Designing a helical minibinder against a bacterial putative zinc-finger protein

A surface that mixes oily side chains with charged ones poses a chemical problem: a binder must cover the nonpolar patches without stripping water from charges that then find no partner. The largely helical site on this target, a putative zinc-finger domain-containing protein from bacteria, was such a surface, with leucines, valines and tyrosines among lysines and arginines.

Target sequence: MKCDDVFKLISDYIDRELKRDIEEIIEEHIRECERCFALMKTLEKTIFLSKSIYKRRRKVPKKVLEKVYYEVRIRYRK

Starting binder, 77 residues in three helices: MSIFEETIELWKLILDAMKKILKDMDDEDAEELLEEVKELKNDDIKNLRENASKEMVKVMDKRLKKVADELEDFIKN

Folding the sequences together gives this model.
Amino acid sequence: MKCDDVFKLISDYIDRELKRDIEEIIEEHIRECERCFALMKTLEKTIFLSKSIYKRRRKVPKKVLEKVYYEVRIRYRK
Amino acid sequence: MSIFEETIELWKLILDAMKKILKDMDDEDAEELLEEVKELKNDDIKNLRENASKEMVKVMDKRLKKVADELEDFIKN
Repeated sequence: MKCDDVFKLISDYIDRELKRDIEEIIEEHIRECERCFALMKTLEKTIFLSKSIYKRRRKVPKKVLEKVYYEVRIRYRK
Repeated sequence: MSIFEETIELWKLILDAMKKILKDMDDEDAEELLEEVKELKNDDIKNLRENASKEMVKVMDKRLKKVADELEDFIKN
């Protein structure tokens, strides 16, 4: 597979939504391609940290969450 | 602004939001998670600029937008 083709599937790969045989093809590609591996790991770590925060939401003061929500909405969604 | 710049700014926004949340989180694991967010380095941003094609960046941007949407949703509820 070409790098661009791998990346069309990379989001689903990270979410473990692909069939195993397709996962293995992607895994073989990223073993041989440092470019794809580095980019995938960056995205994967960002997603992991976001989910880790989500699991611990109750331990965050609501005022902090509200400020972060409005910051994201204003800067990203206008 | 190019798709590269838009994606990098979105990524920085997400990381900044995570840092702000983690600094005030009442949780024993928060300090470790904060250090992991800080370890996402300028080299990773440089790697995106140097290695990602426009098509790769579009895919990453789409996924990062989903991350931002999920952050908004859990904050609302």

All structures and binding effects here were model predictions, and experiments might show otherwise. Each step made substitutions in the working design, the best binder up to that point, and was judged against it.

Step 1. The substitution p.Glu72Trp replaced a helix 3 glutamate that lay against target Tyr69. It was predicted to strengthen binding and entered the working design. Tryptophan kept that contact and reached target Val72 and Arg73, probably covering this partly nonpolar patch better than a carboxylate could.

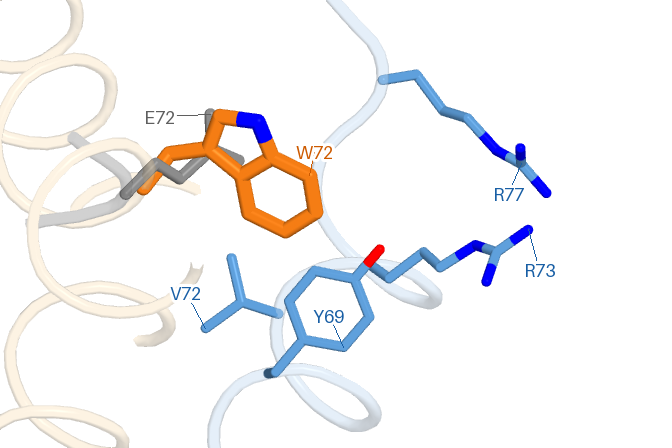
Close-up of p.Glu72Trp with target Tyr69, Val72, Arg73 and Arg77, showing the old side chain in gray, the new in orange and target residues in blue. Throughout, dashed lines are the polar contacts of just the one model drawn; the text goes by what most predictions agree on, which may be fewer bonds.

Step 2. In p.Asp24Ala/p.Trp72Leu, the helix 1 aspartate had touched target Val64, and the tryptophan target Tyr69, Val72 and Arg73. The calculation favored the pair, and both were kept. Ala24 still met Val64, while Leu72 held the tryptophan's partners and added target Tyr76. Either removing a charge beside valine or fitting the patch better could explain the gain.

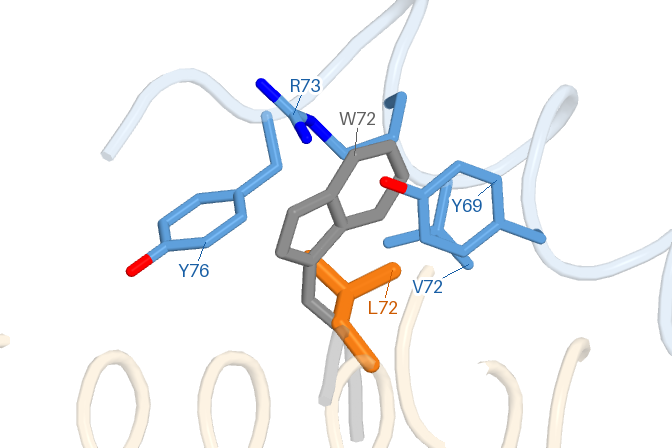
The p.Trp72Leu site with target Tyr69, Val72, Arg73 and Tyr76.

Step 3. With p.Val67Gly, helix 3 lost a side chain that only grazed target Ile47 and Ser50. The result was a predicted loss, so valine stayed. Glycine merely brushed target Tyr54. Such faint contacts explained little; glycine's flexibility may have destabilized the helix.

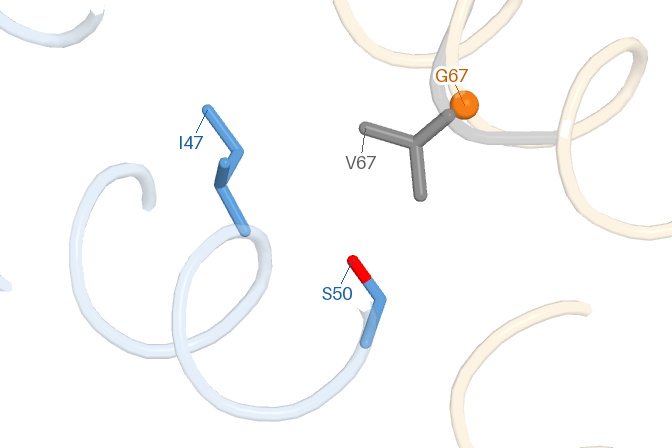
The p.Val67Gly site with target Ile47 and Ser50.

Step 4. The set p.Glu36Gln/p.Leu64Glu/p.Leu72His altered residues that rested, respectively, on target Lys45 and Leu49, on Leu43, and on the patch from Tyr69 to Tyr76. It was predicted to be severely damaging and was dropped. Gln36 retained only Leu49, Glu64 traded Leu43 for target Tyr76, and His72 touched only Tyr69, with a hydrogen bond. Replacing interface leucines with polar groups was the likely cost.

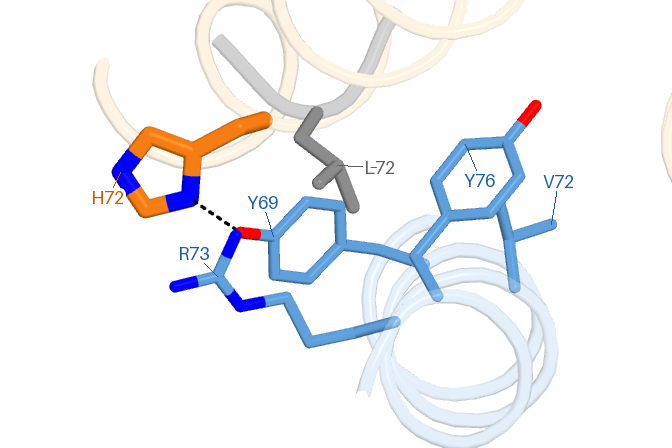
Target Tyr69, Val72, Arg73 and Tyr76 around p.Leu72His.

Step 5. Before p.Met18Lys/p.Asp29Glu/p.Ala68Arg, the methionine lay on target Leu49, Ser50 and Ile53, the aspartate paired with target Arg56, and the alanine touched target Tyr76. The calculation strongly disfavored the set, which was discarded. Yet those contacts survived, Lys18 hydrogen-bonded to target Ser50 and the Thr46 backbone, and Arg68 reached target Val72. Burying new positive charges plausibly cost more than these additions repaid.

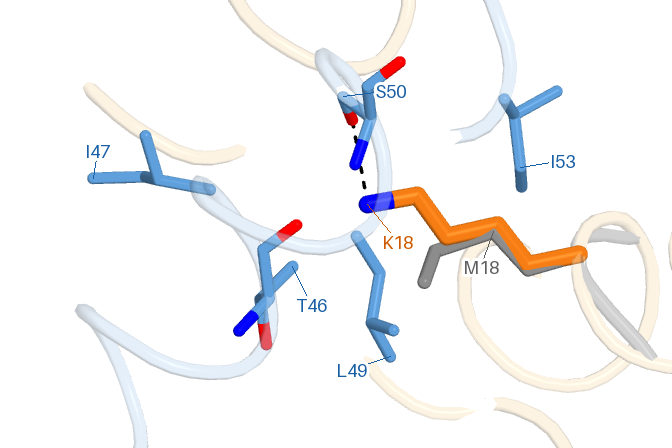
The p.Met18Lys site with target Thr46, Ile47, Leu49, Ser50 and Ile53.

Step 6. Within helix 3, p.Met56Leu/p.Ala68Ile/p.Leu71Met changed a methionine on target Cys3 and Phe7, the alanine on target Tyr76, and a leucine with no steady partner. Binding was predicted to weaken, and none was retained. Leu56 exchanged Cys3 for target Leu39, Ile68 added target Val72, and Met71 made a backbone hydrogen bond with target Tyr54. Binder Ser53 lost its hydrogen bond to target Asp4, perhaps because branched leucine fitted the neighborhood less well.

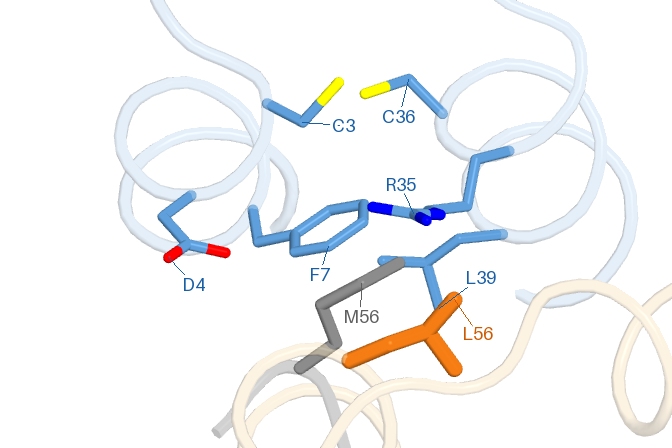
Target Cys3, Asp4, Phe7, Arg35, Cys36 and Leu39 around p.Met56Leu.

Step 7. Next came p.Val59Ile/p.Phe74Leu/p.Ile75Phe. The valine had touched target Phe7, the phenylalanine target Ile53, Tyr54 and Arg57, and the isoleucine target Leu65, Val68 and Tyr69. The set was predicted to be tolerated, without a clear gain, so the working design stood. Ile59 added target Lys8, Leu74 swapped Ile53 for Leu65, and Phe75 left Val68 for target Lys62 and Glu66. Backbone hydrogen bonds from positions 74 and 75 to Arg57 disappeared, so gains and losses may have cancelled.

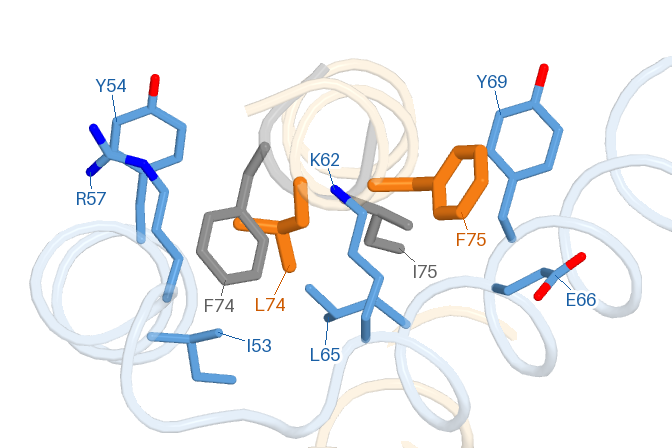
The p.Phe74Leu/p.Ile75Phe sites with target Ile53, Tyr54, Arg57, Leu65 and Tyr69.

Step 8. In p.Leu33Glu/p.Asn47Leu/p.Ile75Leu, the helix 2 leucine had leaned on target Ser52, the asparagine lacked a steady partner, and the isoleucine lay on target Leu65, Val68 and Tyr69. The combination was predicted to be advantageous and was carried forward. Glu33 touched target Leu49, hydrogen-bonded to Ser52 and formed a salt bridge with target Arg56, which binder Asp29 relinquished. Leu47 found target Ala38, and Leu75 preserved the isoleucine's contacts. Better chemical matching along helix 2 was a plausible cause, though no substitution was isolated.

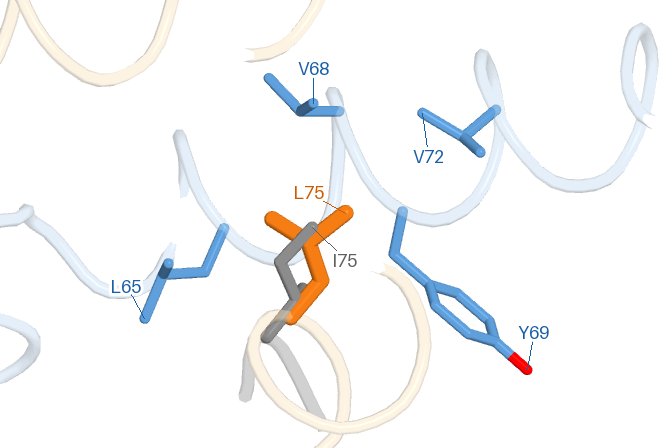
Target Leu65, Val68, Tyr69 and Val72 around p.Ile75Leu.

Step 9. The pair p.Leu13Ile/p.Leu64Thr replaced one leucine on target Val72, Arg75 and Tyr76 and another on target Leu43. The calculation disfavored it, and both leucines remained. Ile13 missed Tyr76, while Thr64 scarcely reached Leu43. Side chains branching close to the backbone apparently lacked the necessary reach.

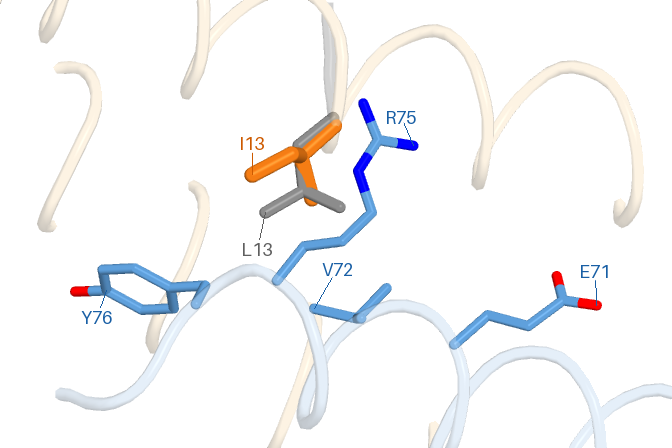
The p.Leu13Ile site with target Glu71, Val72, Arg75 and Tyr76.

Step 10. For p.Leu15Val/p.Glu55Asp/p.Val67Thr, the leucine had skimmed target Thr46, the glutamate lay against target Asp4, and the valine lightly touched target Ile47, Ser50 and Tyr54. A large predicted loss ruled the set out. Val15 had no steady contact, Asp55 put its negative charge near Asp4, and Thr67 made a backbone hydrogen bond with Tyr54. Repulsion may have contributed, as may the lower helix propensity of all three newcomers.

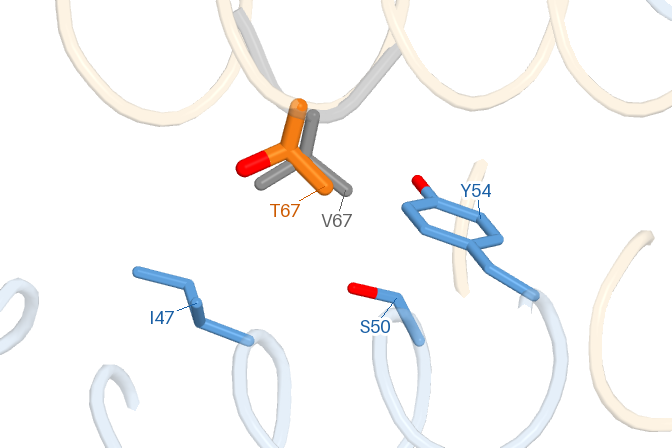
Target Ile47, Ser50 and Tyr54 around p.Val67Thr.

Step 11. The substitutions p.Leu48His/p.Met56Leu affected a helix 2 leucine at the edge of target Leu39 and the methionine on target Cys3 and Phe7. They were predicted to weaken binding sharply and were rejected. His48 met Leu39 and target Arg35, hydrogen-bonding to the latter's backbone. Leu56 again abandoned Cys3, touching Phe7, Leu39 and target Met40. The recurrence cast suspicion on Leu56, although histidine could also have disturbed the binder's own packing.

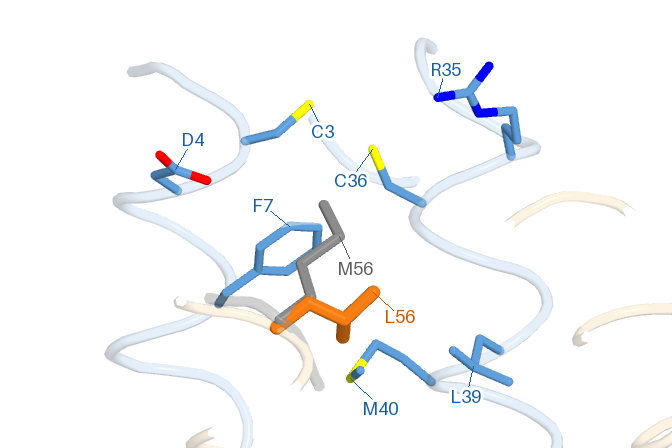
The p.Met56Leu site with target Cys3, Phe7, Leu39 and Met40.

Step 12. In p.Leu40Ile/p.Ser53Gly/p.Leu75Ala, Leu40 had rested on target Thr42 and Lys45, the loop serine hydrogen-bonded to target Asp4, and Leu75 lay on target Leu65, Val68 and Tyr69. The set was predicted to be damaging and was left behind. Ile40 kept only Lys45, Gly53 had no steady partner, and Ala75 kept only Tyr69. Any of these losses could have mattered.

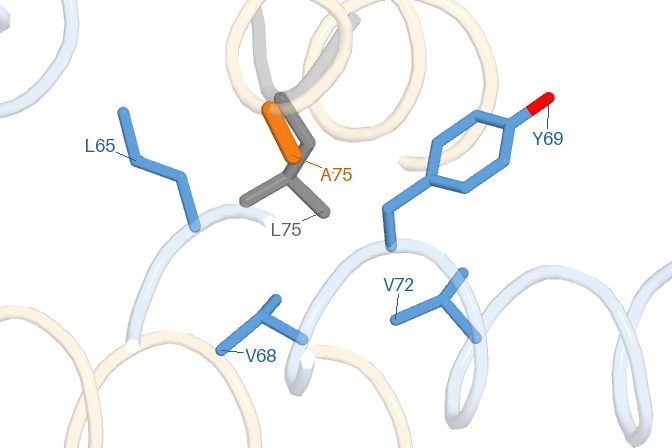
Target Leu65, Val68, Tyr69 and Val72 around p.Leu75Ala.

Step 13. Before p.Ile21Leu/p.Met60Tyr/p.Lys65Arg, the isoleucine touched target Val60 and Val68, the methionine touched target Phe7, and the lysine shared a backbone hydrogen bond with target Tyr76. A predicted gain brought all three into the working design. Leu21 added target Ile53, and Arg65 added a hydrogen bond to the target's Arg77 backbone. Tyr60 lay on Phe7 and target Leu43 while hydrogen-bonding to target Thr42 and the Leu39 backbone. Extending the packing while satisfying polar groups probably helped, with the credit undivided.

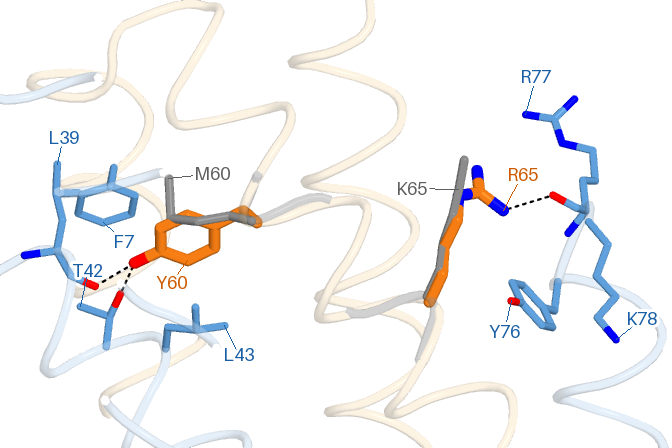
The p.Met60Tyr/p.Lys65Arg sites with target Phe7, Leu39, Thr42, Leu43, Tyr76 and Arg77.

Step 14. The substitution p.Lys20Glu reversed the charge of a helix 1 residue that touched target Val68 and formed a salt bridge with target Glu71. Predicted binding was essentially unchanged, and lysine was retained. Glu20 kept only Val68, suggesting that the bridge was worth little, as is common where water competes.

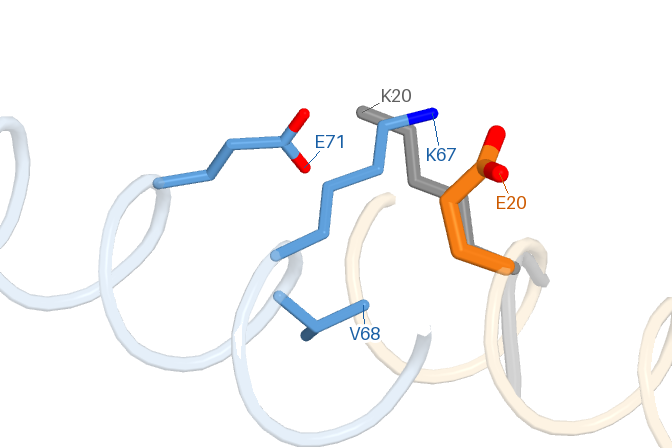
Target Lys67, Val68 and Glu71 around p.Lys20Glu.

Step 15. Made alone, p.Leu75Ala shortened a residue that lay on target Leu65, Val68, Tyr69 and Val72 and shared a backbone hydrogen bond with target Arg57. The calculation disfavored it, so leucine stayed. Alanine reached only Tyr69. Since isoleucine and phenylalanine had also served here, nonpolar bulk seemed to be the requirement.

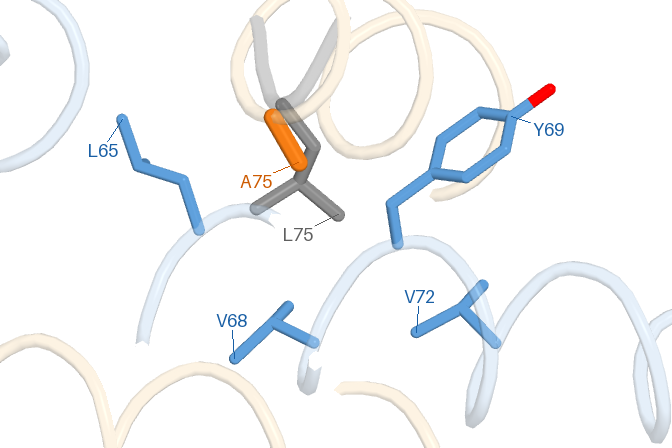
The p.Leu75Ala site with target Leu65, Val68, Tyr69 and Val72.

Step 16. With p.Leu21Asp/p.Val37Pro/p.Ala52Asp, the binder exchanged a leucine on target Ile53, Val60 and Val68, a valine grazing target Leu49, and a loop alanine on target Leu39. The predicted loss was severe, and the set was discarded. The binder shifted on the target: Asp21 met target Lys59, Pro37 met target Lys45, and Asp52 had no steady partner. Carboxylates at nonpolar sites and a proline within helix 2 were both plausible causes.

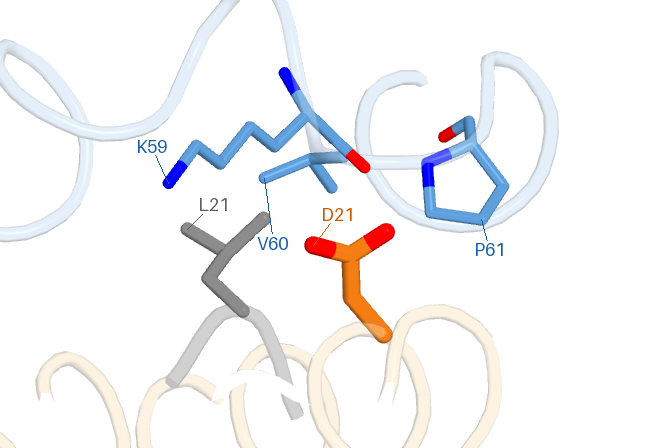
The p.Leu21Asp site with target Lys59, Val60 and Pro61, the old binder laid onto the new pose.

Step 17. The substitution p.Met56Asp replaced the methionine lying among target Cys3, Phe7, Arg35 and Leu39. It was predicted to be highly damaging and was not kept. Aspartate retained only Phe7 and brought its charge near target Asp4, probably adding repulsion to lost packing.

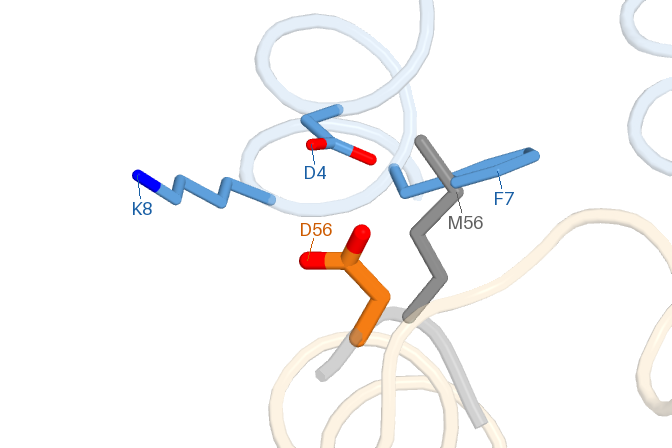
The p.Met56Asp site with target Asp4, Phe7 and Lys8, the old binder laid onto the new pose.

The best design combined the changes from steps 1, 2, 8 and 13, with leucine superseding tryptophan at position 72. It had a confidently modelled interface and was predicted to bind far better than the starting binder.

Final sequence: MSIFEETIELWKLILDAMKKLLKAMDDEDAEEELEEVKELKNDDIKLLRENASKEMVKVYDKRLRKVADELLDFLKN

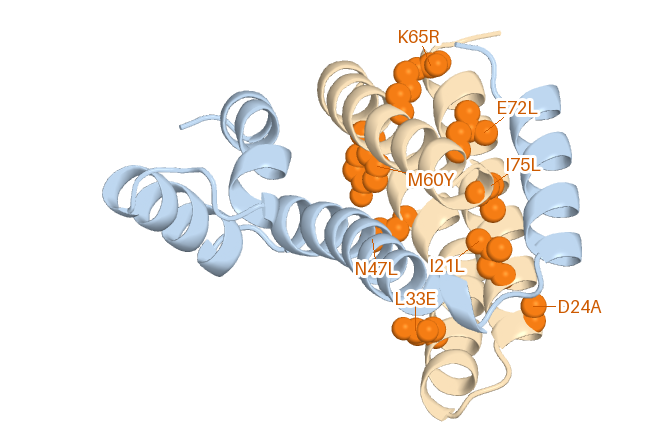
The whole final complex, with the target pale blue, the binder pale orange and side chains differing from the start as orange spheres.

For this target, the predictions favored nonpolar coverage of several patches. The clearest cases, tested singly, were methionine at binder position 56 beside target Phe7, a large hydrophobe at 72 on target Tyr69 and Val72, and nonpolar bulk at 75 on target Leu65 and Val68. Grouped substitutions also supported leucine at 13, 21 and 64, methionine at 18, and tyrosine at 60, whose hydroxyl found partners. Binder Trp11, Met25 and Arg63 made substantial contacts but were never varied.

Charge appeared to suit positions with a complementary partner, as with binder Glu33 and target Arg56, although the salt bridge from binder Lys20 seemed dispensable. The predictions argued against charges on nonpolar patches, aspartate near target Asp4, trimming side chains that covered the target, and glycine or proline within helices, even when a new hydrogen bond or contact came with the change.